Target, a YkvA family protein from Alteromonadales: MARKKQSPFSHTKTWQKLKQIKGLKQLTESALLLYSLILDGDTPKWVKAVCITAIAYLVFPTDSIPDALPALGYSDDLLCISTAIGAVTSHIQPHHKDQANDIFNQL

Starting nanobody, numbered sequentially rather than by an antibody scheme: QVQLVESGGGLVQAGGSLRLSCAASGFTISRQTPRWYRQAPGKEREWVAAISGSGGSTYYADSVKGRFTISRDNAKNTVYLQMNSLKPEDTAVYYCNVLVAGPDVPMRSYWGQGTQVTVSA

A model of the two together, with the target as the first chain:
């Protein structure tokens, strides 16, 4: 039975989450990389969908991972984000990485 | 407010050159990775070139490598696309694009209005 998700994609909630986790550099930069793909006009729709799903998983609080266990909760998120990066790696170009780095340095 | 304004398009014969400009306001171009895209009639918009804010690295689509050069003038807050050895297949509306950190979202994508480039045989 698939884990239930209740998350329409939200740019504002994504922003709030990224500011909360910015001390976790790898997770935050990886999420920003996927976000840059979503906003690229050249990115195929299926690639955007994979990226959106992974970011929604990061952002949406679930009852399965309480805030009292933040290190454990973020290890699942890093796995999800890393899996998404692997699935769409052929669509990641250097300018996406540079844009993610630009935004990370502005957090 | 963020604005991008393209200029420099026009009609040119094959083999000719044009220089496009993208004047930016409301943000500092040197901290971003601006990009050029183009859209030919009846086709999907395609990426053309990008210039990194942090390292000054330049990137190009294979179809324009060796012919196009992206650059910027940080004092004028402007990005350029020098297009040499133009071909009829370069005919398109050219857009500049930037992702800027928003106050309430991680990034916002901003586009200019576009500038028409027409290359006659």
């Amino acid at each position: 039975m698939a884990r239930k998700k209740q998350s329409p994609f939200s740019h504002t909630k994504t922003w709030q989450k990224l500011k909360q986790i910015k001390g976790l550099k790898q997770l935050t930069e990886s999420a920003l990389l996927l976000y840059s793909l979503i906003l690229d006009g050249d990115t195929p729709k299926w690639v955007k969908a994979v990226c959106i799903t992974a970011i929604a998983y990061l952002v949406f609080p679930t009852d399965s991972i309480p805030d009292a266990l933040p290190a454990l909760g973020y290890s699942d998120d890093l796995l999800c984000i890393s899996t998404a990066i692997g699935a769409v790696t052929s669509h990641i170009q250097p300018h996406h990485k540079d844009q993610a780095n630009d935004i990370f340095n502005q957090l | 407010q963020v604005q991008l304004v393209e200029s420099g398009g026009g009609l040119v014969q094959a083999g000719g050159s044009l220089r496009l400009s993208c004047a930016a306001s409301g943000f500092t171009i040197s901290r971003q990775t601006p990009r050029w895209y183009r859209q030919a009639p009846g086709k999907e918009r395609e990426w053309v070139a990008a210039i990194s804010g942090s390292g000054g690295s330049t990137y190009y689509a294979d179809s324009v490598k060796g012919r196009f050069t992206i650059s910027r003038d940080n004092a004028k807050n402007t990005v350029y696309l020098q297009m040499n050895s133009l071909k009829p297949e370069d005919t398109a509306v050219y857009y500049c694009n930037v992702l800027v950190a928003g106050p309430d979202v991680p990034m916002r994508s901003y586009w200019g209005q576009g500038t028409q480039v027409t290359v006659s045989a």

All structures and binding outcomes here are computed, not measured.

## Variant 1: R35F/S54K

Binder Arg35, in CDR1, forms a salt bridge with target Asp40 and hydrogen-bonds to target His95 and Gln99. Binder Ser54, in CDR2, grazes target Asn101. This variant is predicted to bind far less tightly than the starting design, the current incumbent. No reliable pose emerges. Phenylalanine cannot replace those polar bonds, though Lys54 may share the blame.

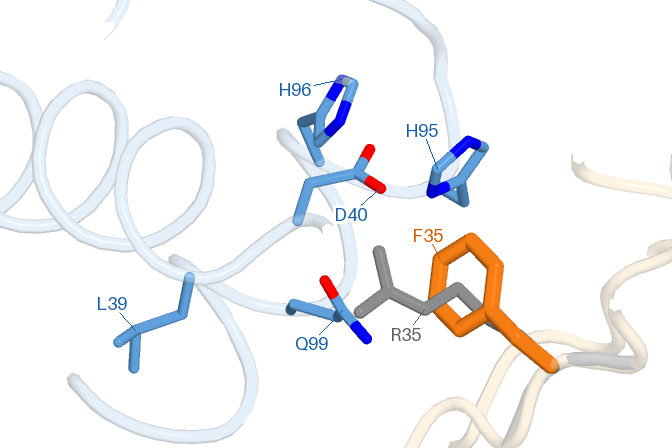
R35F overlaid on the earlier pose near target Asp40, His95 and Gln99, with the old side chain gray, the new orange and target residues blue. Each close-up shows one of several predicted models, with close polar atoms joined by dashes; the text goes by what most predictions agree on, which may be fewer bonds.

## Variant 2: P103Y/P106A

In CDR3, the backbone of binder Pro103 hydrogen-bonds to target Trp15, while binder Pro106 rests against target Thr14, Trp15, Leu18 and Tyr35. Introducing P103Y/P106A sharply lowers predicted affinity. The binder finds no dependable placement, perhaps because removing both prolines loosens the loop.

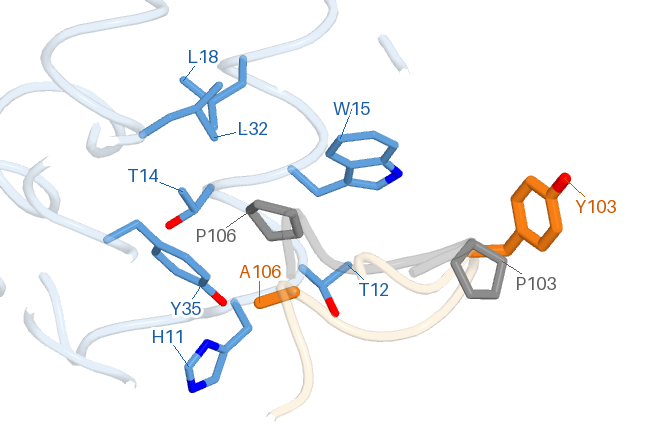
P103Y/P106A overlaid on the earlier pose near target Trp15, Leu18 and Tyr35.

## Variant 3: V105Y

Binder Val105, in CDR3, lies against target His11. The computed effect of V105Y on binding is strongly unfavorable. The pose becomes uncertain, possibly because tyrosine is too bulky here.

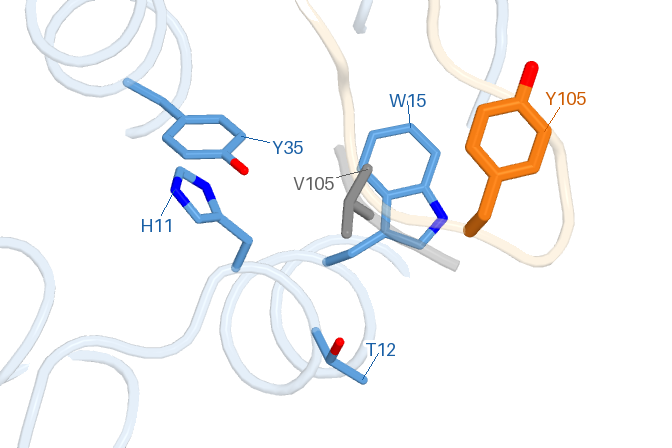
V105Y near target His11, Thr12 and Trp15.

## Variant 4: Q32R

Binder Gln32, in CDR1, brushes target Asp102 and Gln106. Once Q32R is made, the modelled interaction is weakened. Arginine keeps the same marginal contacts and forms no salt bridge with the aspartate. The contacts do not explain the loss.

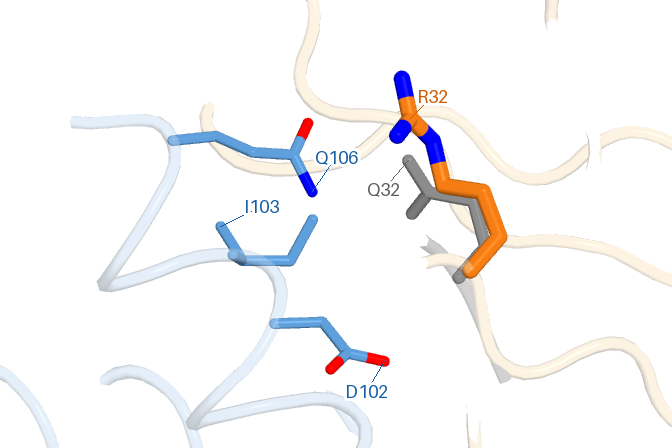
Q32R near target Asp102 and Gln106.

## Variant 5: M107L

Binder Met107, in CDR3, sits against target Leu32, Tyr35, Ser36, Leu39 and Ile103. With M107L in place, the binder is predicted to outbind the incumbent, and replaces it.

Leucine keeps target Tyr35, Leu39 and Ile103, trading Leu32 and Ser36 for Trp15. Its shorter, branched side chain may fit this hydrophobic patch more snugly. Elsewhere, binder Tyr37 gains contact with target Gly41 and Asp42, while binder Val105 leaves target His11.

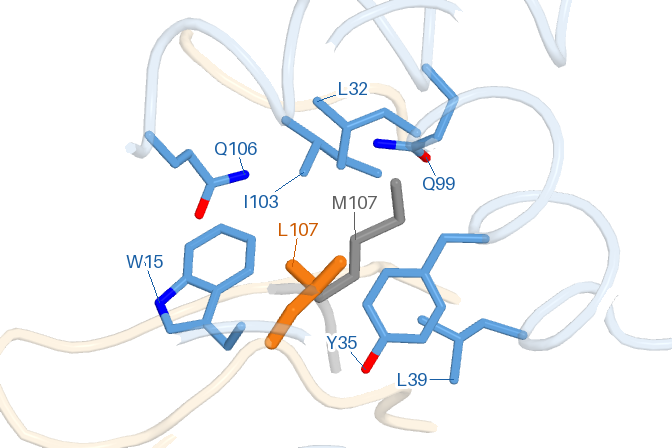
M107L among target Trp15, Tyr35, Leu39 and Ile103.

## Variant 6: L107F

Binder Leu107 now contacts target Trp15, Tyr35, Leu39 and Ile103. The L107F variant is expected to bind much less tightly than the incumbent. No convincing pose remains, suggesting that a rigid ring does not fit where methionine and leucine do.

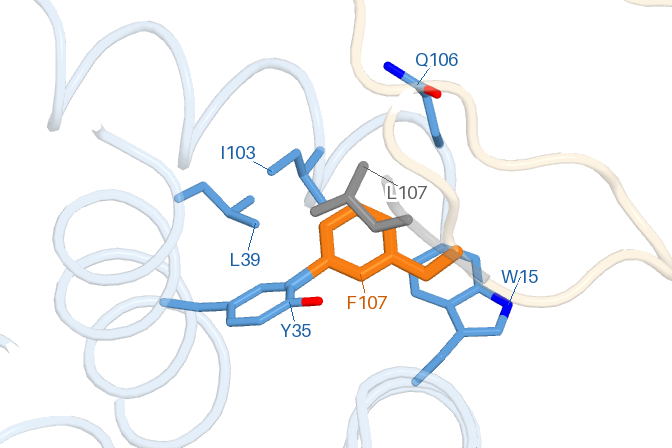
L107F near target Trp15, Tyr35, Leu39 and Ile103.

## Variant 7: L99V/L107F

Binder Leu99, in CDR3, touches target Leu39 and Gln99, and its backbone hydrogen-bonds to target Gln106. Binder Leu107 occupies the neighboring hydrophobic patch. Introducing L99V/L107F greatly reduces predicted affinity. The pose is unreliable, as with L107F alone, so the smaller valine offers no rescue and its own effect is unknown.

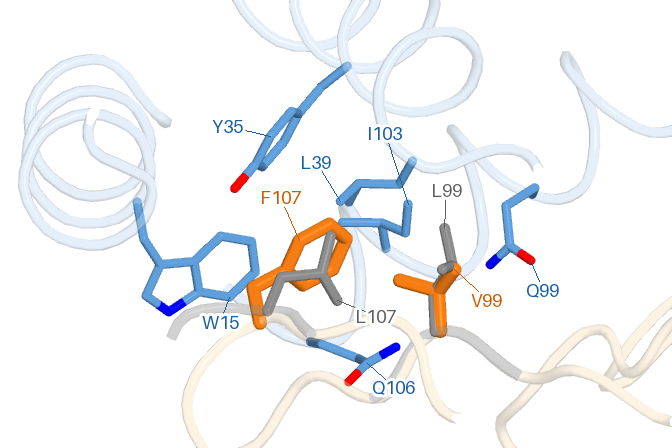
L99V/L107F overlaid on the earlier pose near target Trp15, Leu39 and Gln99.

## Variant 8: V100L

Binder Val100, in CDR3, only skims target Gln106. For V100L, the computed verdict is strongly unfavorable. The binder has no settled pose, a result that so slight a contact does not explain.

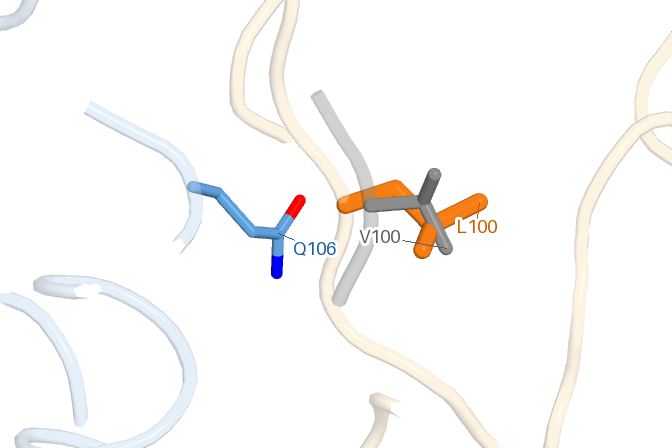
V100L overlaid on the earlier pose near target Gln106.

## Variant 9: R31Q/Y59L

Binder Arg31, in CDR1, grazes target Asp102. Binder Tyr59, in CDR2, lies against target Pro94, His95 and Asp98 and hydrogen-bonds to that aspartate. Once R31Q/Y59L is made, the predicted interaction is severely undermined. The binder docks differently, and neither new residue holds a steady contact. Losing the tyrosine's ring and hydroxyl is the likelier cause, though it is not tested alone.

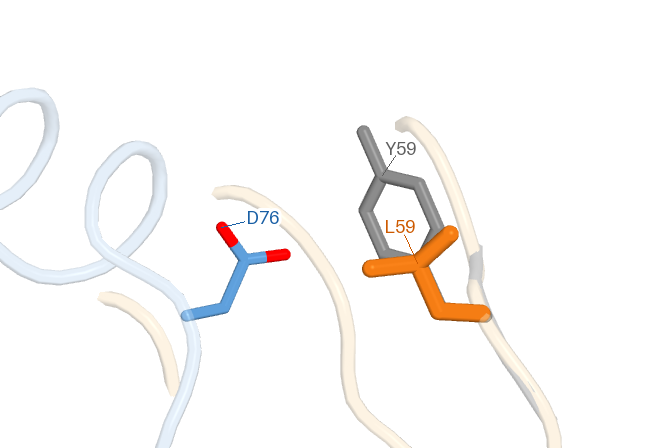
Y59L near target Asp76, with the earlier binder overlaid on the new pose.

## Variant 10: R35K/S57N

Binder Arg35 pairs with target Asp40 and hydrogen-bonds to target Gln99. Binder Ser57, in CDR2, just reaches target Asp98. With R35K/S57N in place, the binder is predicted to outperform the incumbent, and both substitutions carry forward.

Binder Lys35 keeps the bond to target Gln99 but loses the salt bridge, while binder Asn57 gains a hydrogen bond to target Asp98. The longer reach of asparagine may account for the gain, but the substitutions are not separated.

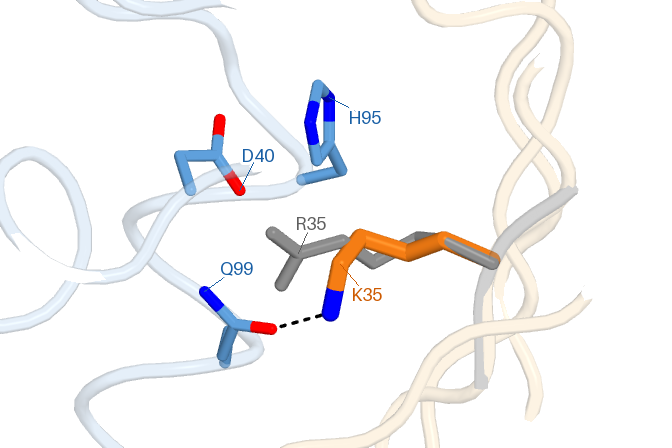
R35K near target Asp40, His95 and Gln99.

## Variant 11: G102R

Binder Gly102, in CDR3, has no lasting target contact. The G102R variant is predicted to bind about as tightly as the incumbent, which stays. Arginine makes no lasting contact either and probably faces solvent.

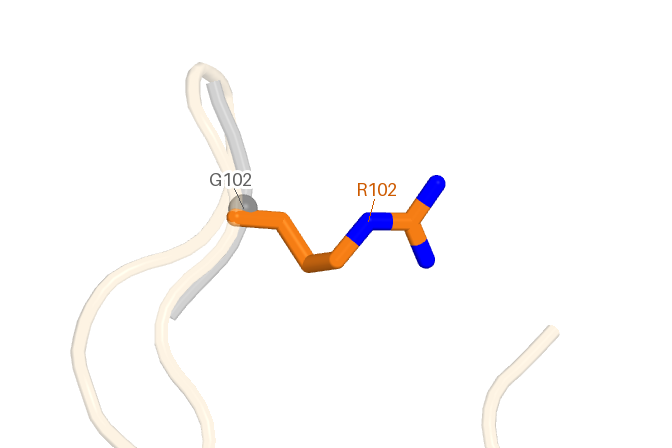
G102R, with no target residue close enough to draw.

## Variant 12: L107S

Binder Leu107 nestles among target Trp15, Tyr35, Leu39 and Ile103. Introducing L107S steeply lowers expected affinity. No trustworthy pose is found, probably because small, polar serine leaves the hydrophobic patch unfilled.

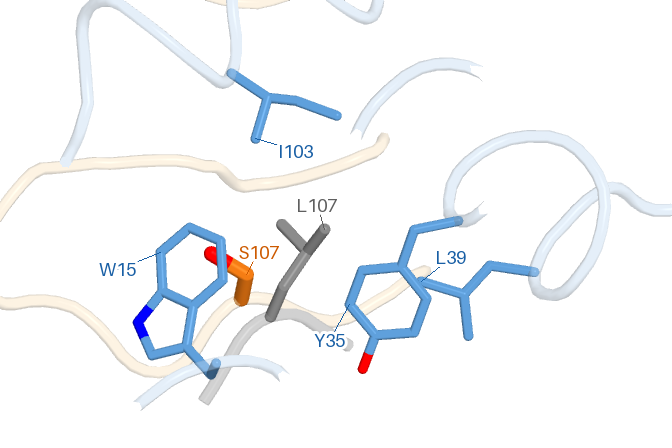
L107S overlaid on the earlier pose near target Trp15, Tyr35, Leu39 and Ile103.

## Variant 13: Q32L/V100L

In the incumbent, binder Gln32 hydrogen-bonds to target Gln106, which binder Val100 brushes. The computed effect of Q32L/V100L is favorable, and this variant becomes the incumbent.

Both leucines touch the target only lightly, and the glutamine's hydrogen bond is gone. Binder Lys35 exchanges its bond to target Gln99 for one to His95 and a salt bridge with Asp40, so the benefit may be indirect. V100L alone fared far worse in an earlier background, suggesting that its effect depends on the other substitutions.

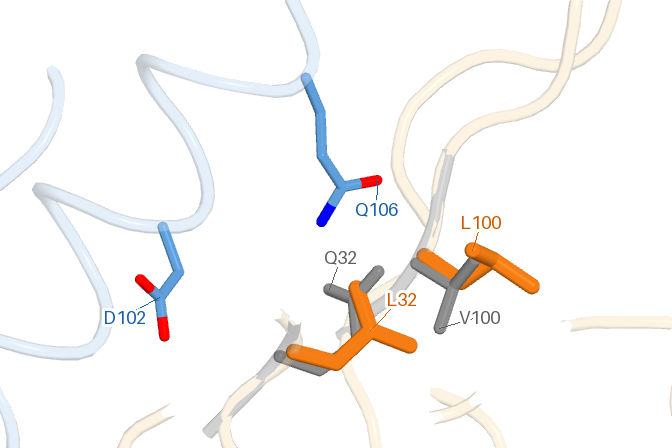
Q32L/V100L near target Asp102 and Gln106.

## Variant 14: A101W/S109L

In CDR3, binder Ala101 touches target Trp15 and hydrogen-bonds through its backbone to target Gln106. Binder Ser109 grazes target Leu39. Once A101W/S109L is made, the modelled interaction is greatly weakened. The pose is unresolved. Tryptophan may crowd a space suited to alanine, though Leu109 could also contribute.

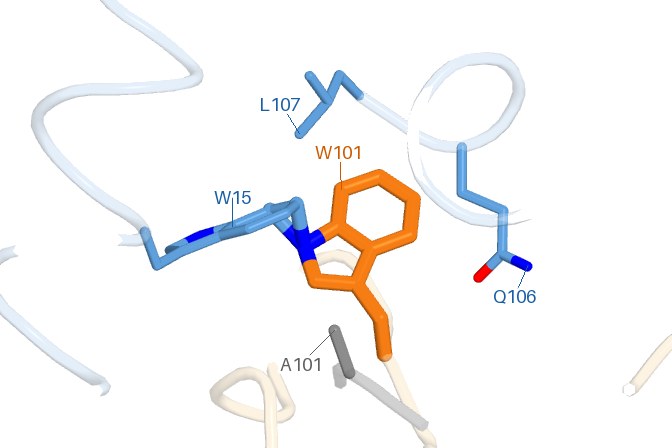
A101W near target Trp15, Gln106 and Leu107.

## Variant 15: S54L/L107F

Binder Ser54 now hydrogen-bonds to target Asn101 and Asp102, and binder Leu107 still fills the patch beside target Trp15. With S54L/L107F in place, the binder is predicted to fall far short of the incumbent. No reliable pose appears. Leucine lacks serine's hydroxyl, but the earlier result for L107F alone suggests the ring could be cause enough.

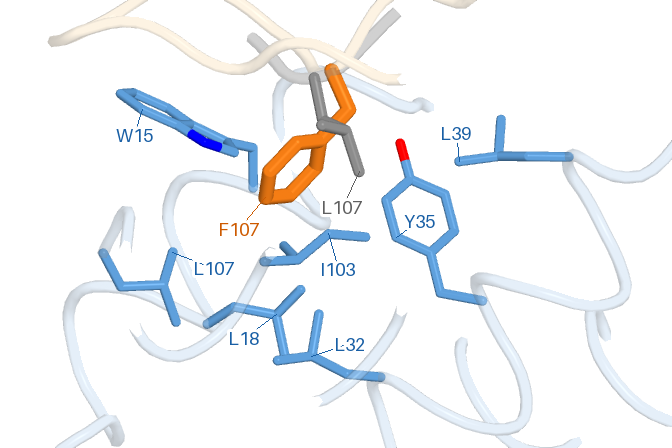
L107F near target Trp15, Tyr35, Leu39 and Ile103.

## Variant 16: T33P/K35R

Binder Thr33, in CDR1, contacts target Gln99 and hydrogen-bonds to target Asp102. Binder Lys35 engages target Asp40, His95 and Gln99. This variant is expected to bind far less tightly than the incumbent. Its placement is uncertain. Arginine worked at position 35 in earlier designs, so suspicion falls on proline, which removes a hydroxyl and constrains the backbone.

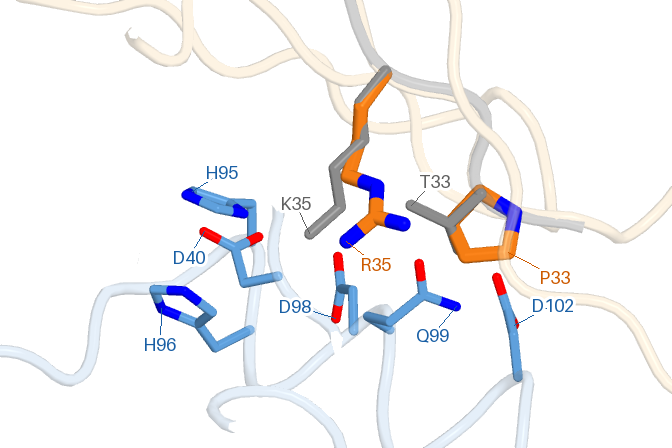
T33P/K35R overlaid on the earlier pose near target Asp40, His95, Gln99 and Asp102.

## Final design

The best design is variant 13, carrying Q32L/R35K/S57N/V100L/M107L. It has a confidently modelled interface and is predicted to bind far better than the start.

Final sequence: QVQLVESGGGLVQAGGSLRLSCAASGFTISRLTPKWYRQAPGKEREWVAAISGSGGNTYYADSVKGRFTISRDNAKNTVYLQMNSLKPEDTAVYYCNVLLAGPDVPLRSYWGQGTQVTVSA

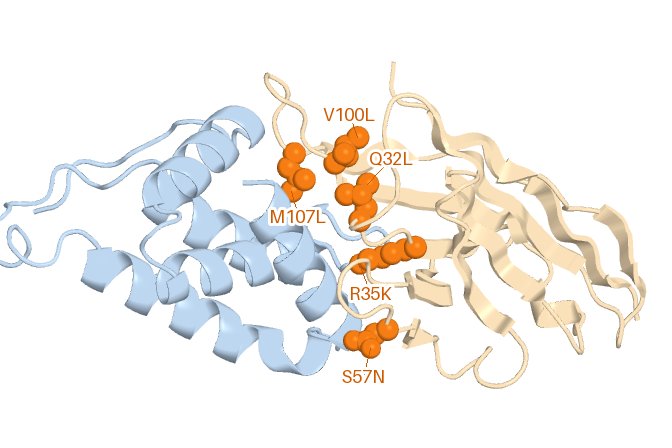
The final complex, with the target pale blue, the binder pale orange and side chains that differ from the start as orange spheres.

## What this target wants

Against target Trp15, Tyr35, Leu39 and Ile103, the predictions favor a medium-sized aliphatic side chain at binder position 107: leucine over methionine, and neither phenylalanine nor serine. Binder Leu99, Ala101 and Pro106 complete this nonpolar surface.

On the polar side, they favor a positive residue at binder position 35, facing target Asp40 and His95. Hydrogen-bond donors suit the target's other aspartates, with binder Asn57 and Tyr59 meeting Asp98, and binder Thr33 and Ser54 meeting Asp102. Binder framework residues Tyr37, Arg45, Trp47 and Trp111 hold the target's Asp40 to Asp42 loop. The leucines at binder positions 32 and 100 are supported only as a pair.

The predictions disfavor tyrosine at binder position 105 and arginine at 32. On evidence from paired substitutions only, they also argue against removing both CDR3 prolines, enlarging binder Ala101, or stripping the polar groups from binder positions 33, 35 and 59.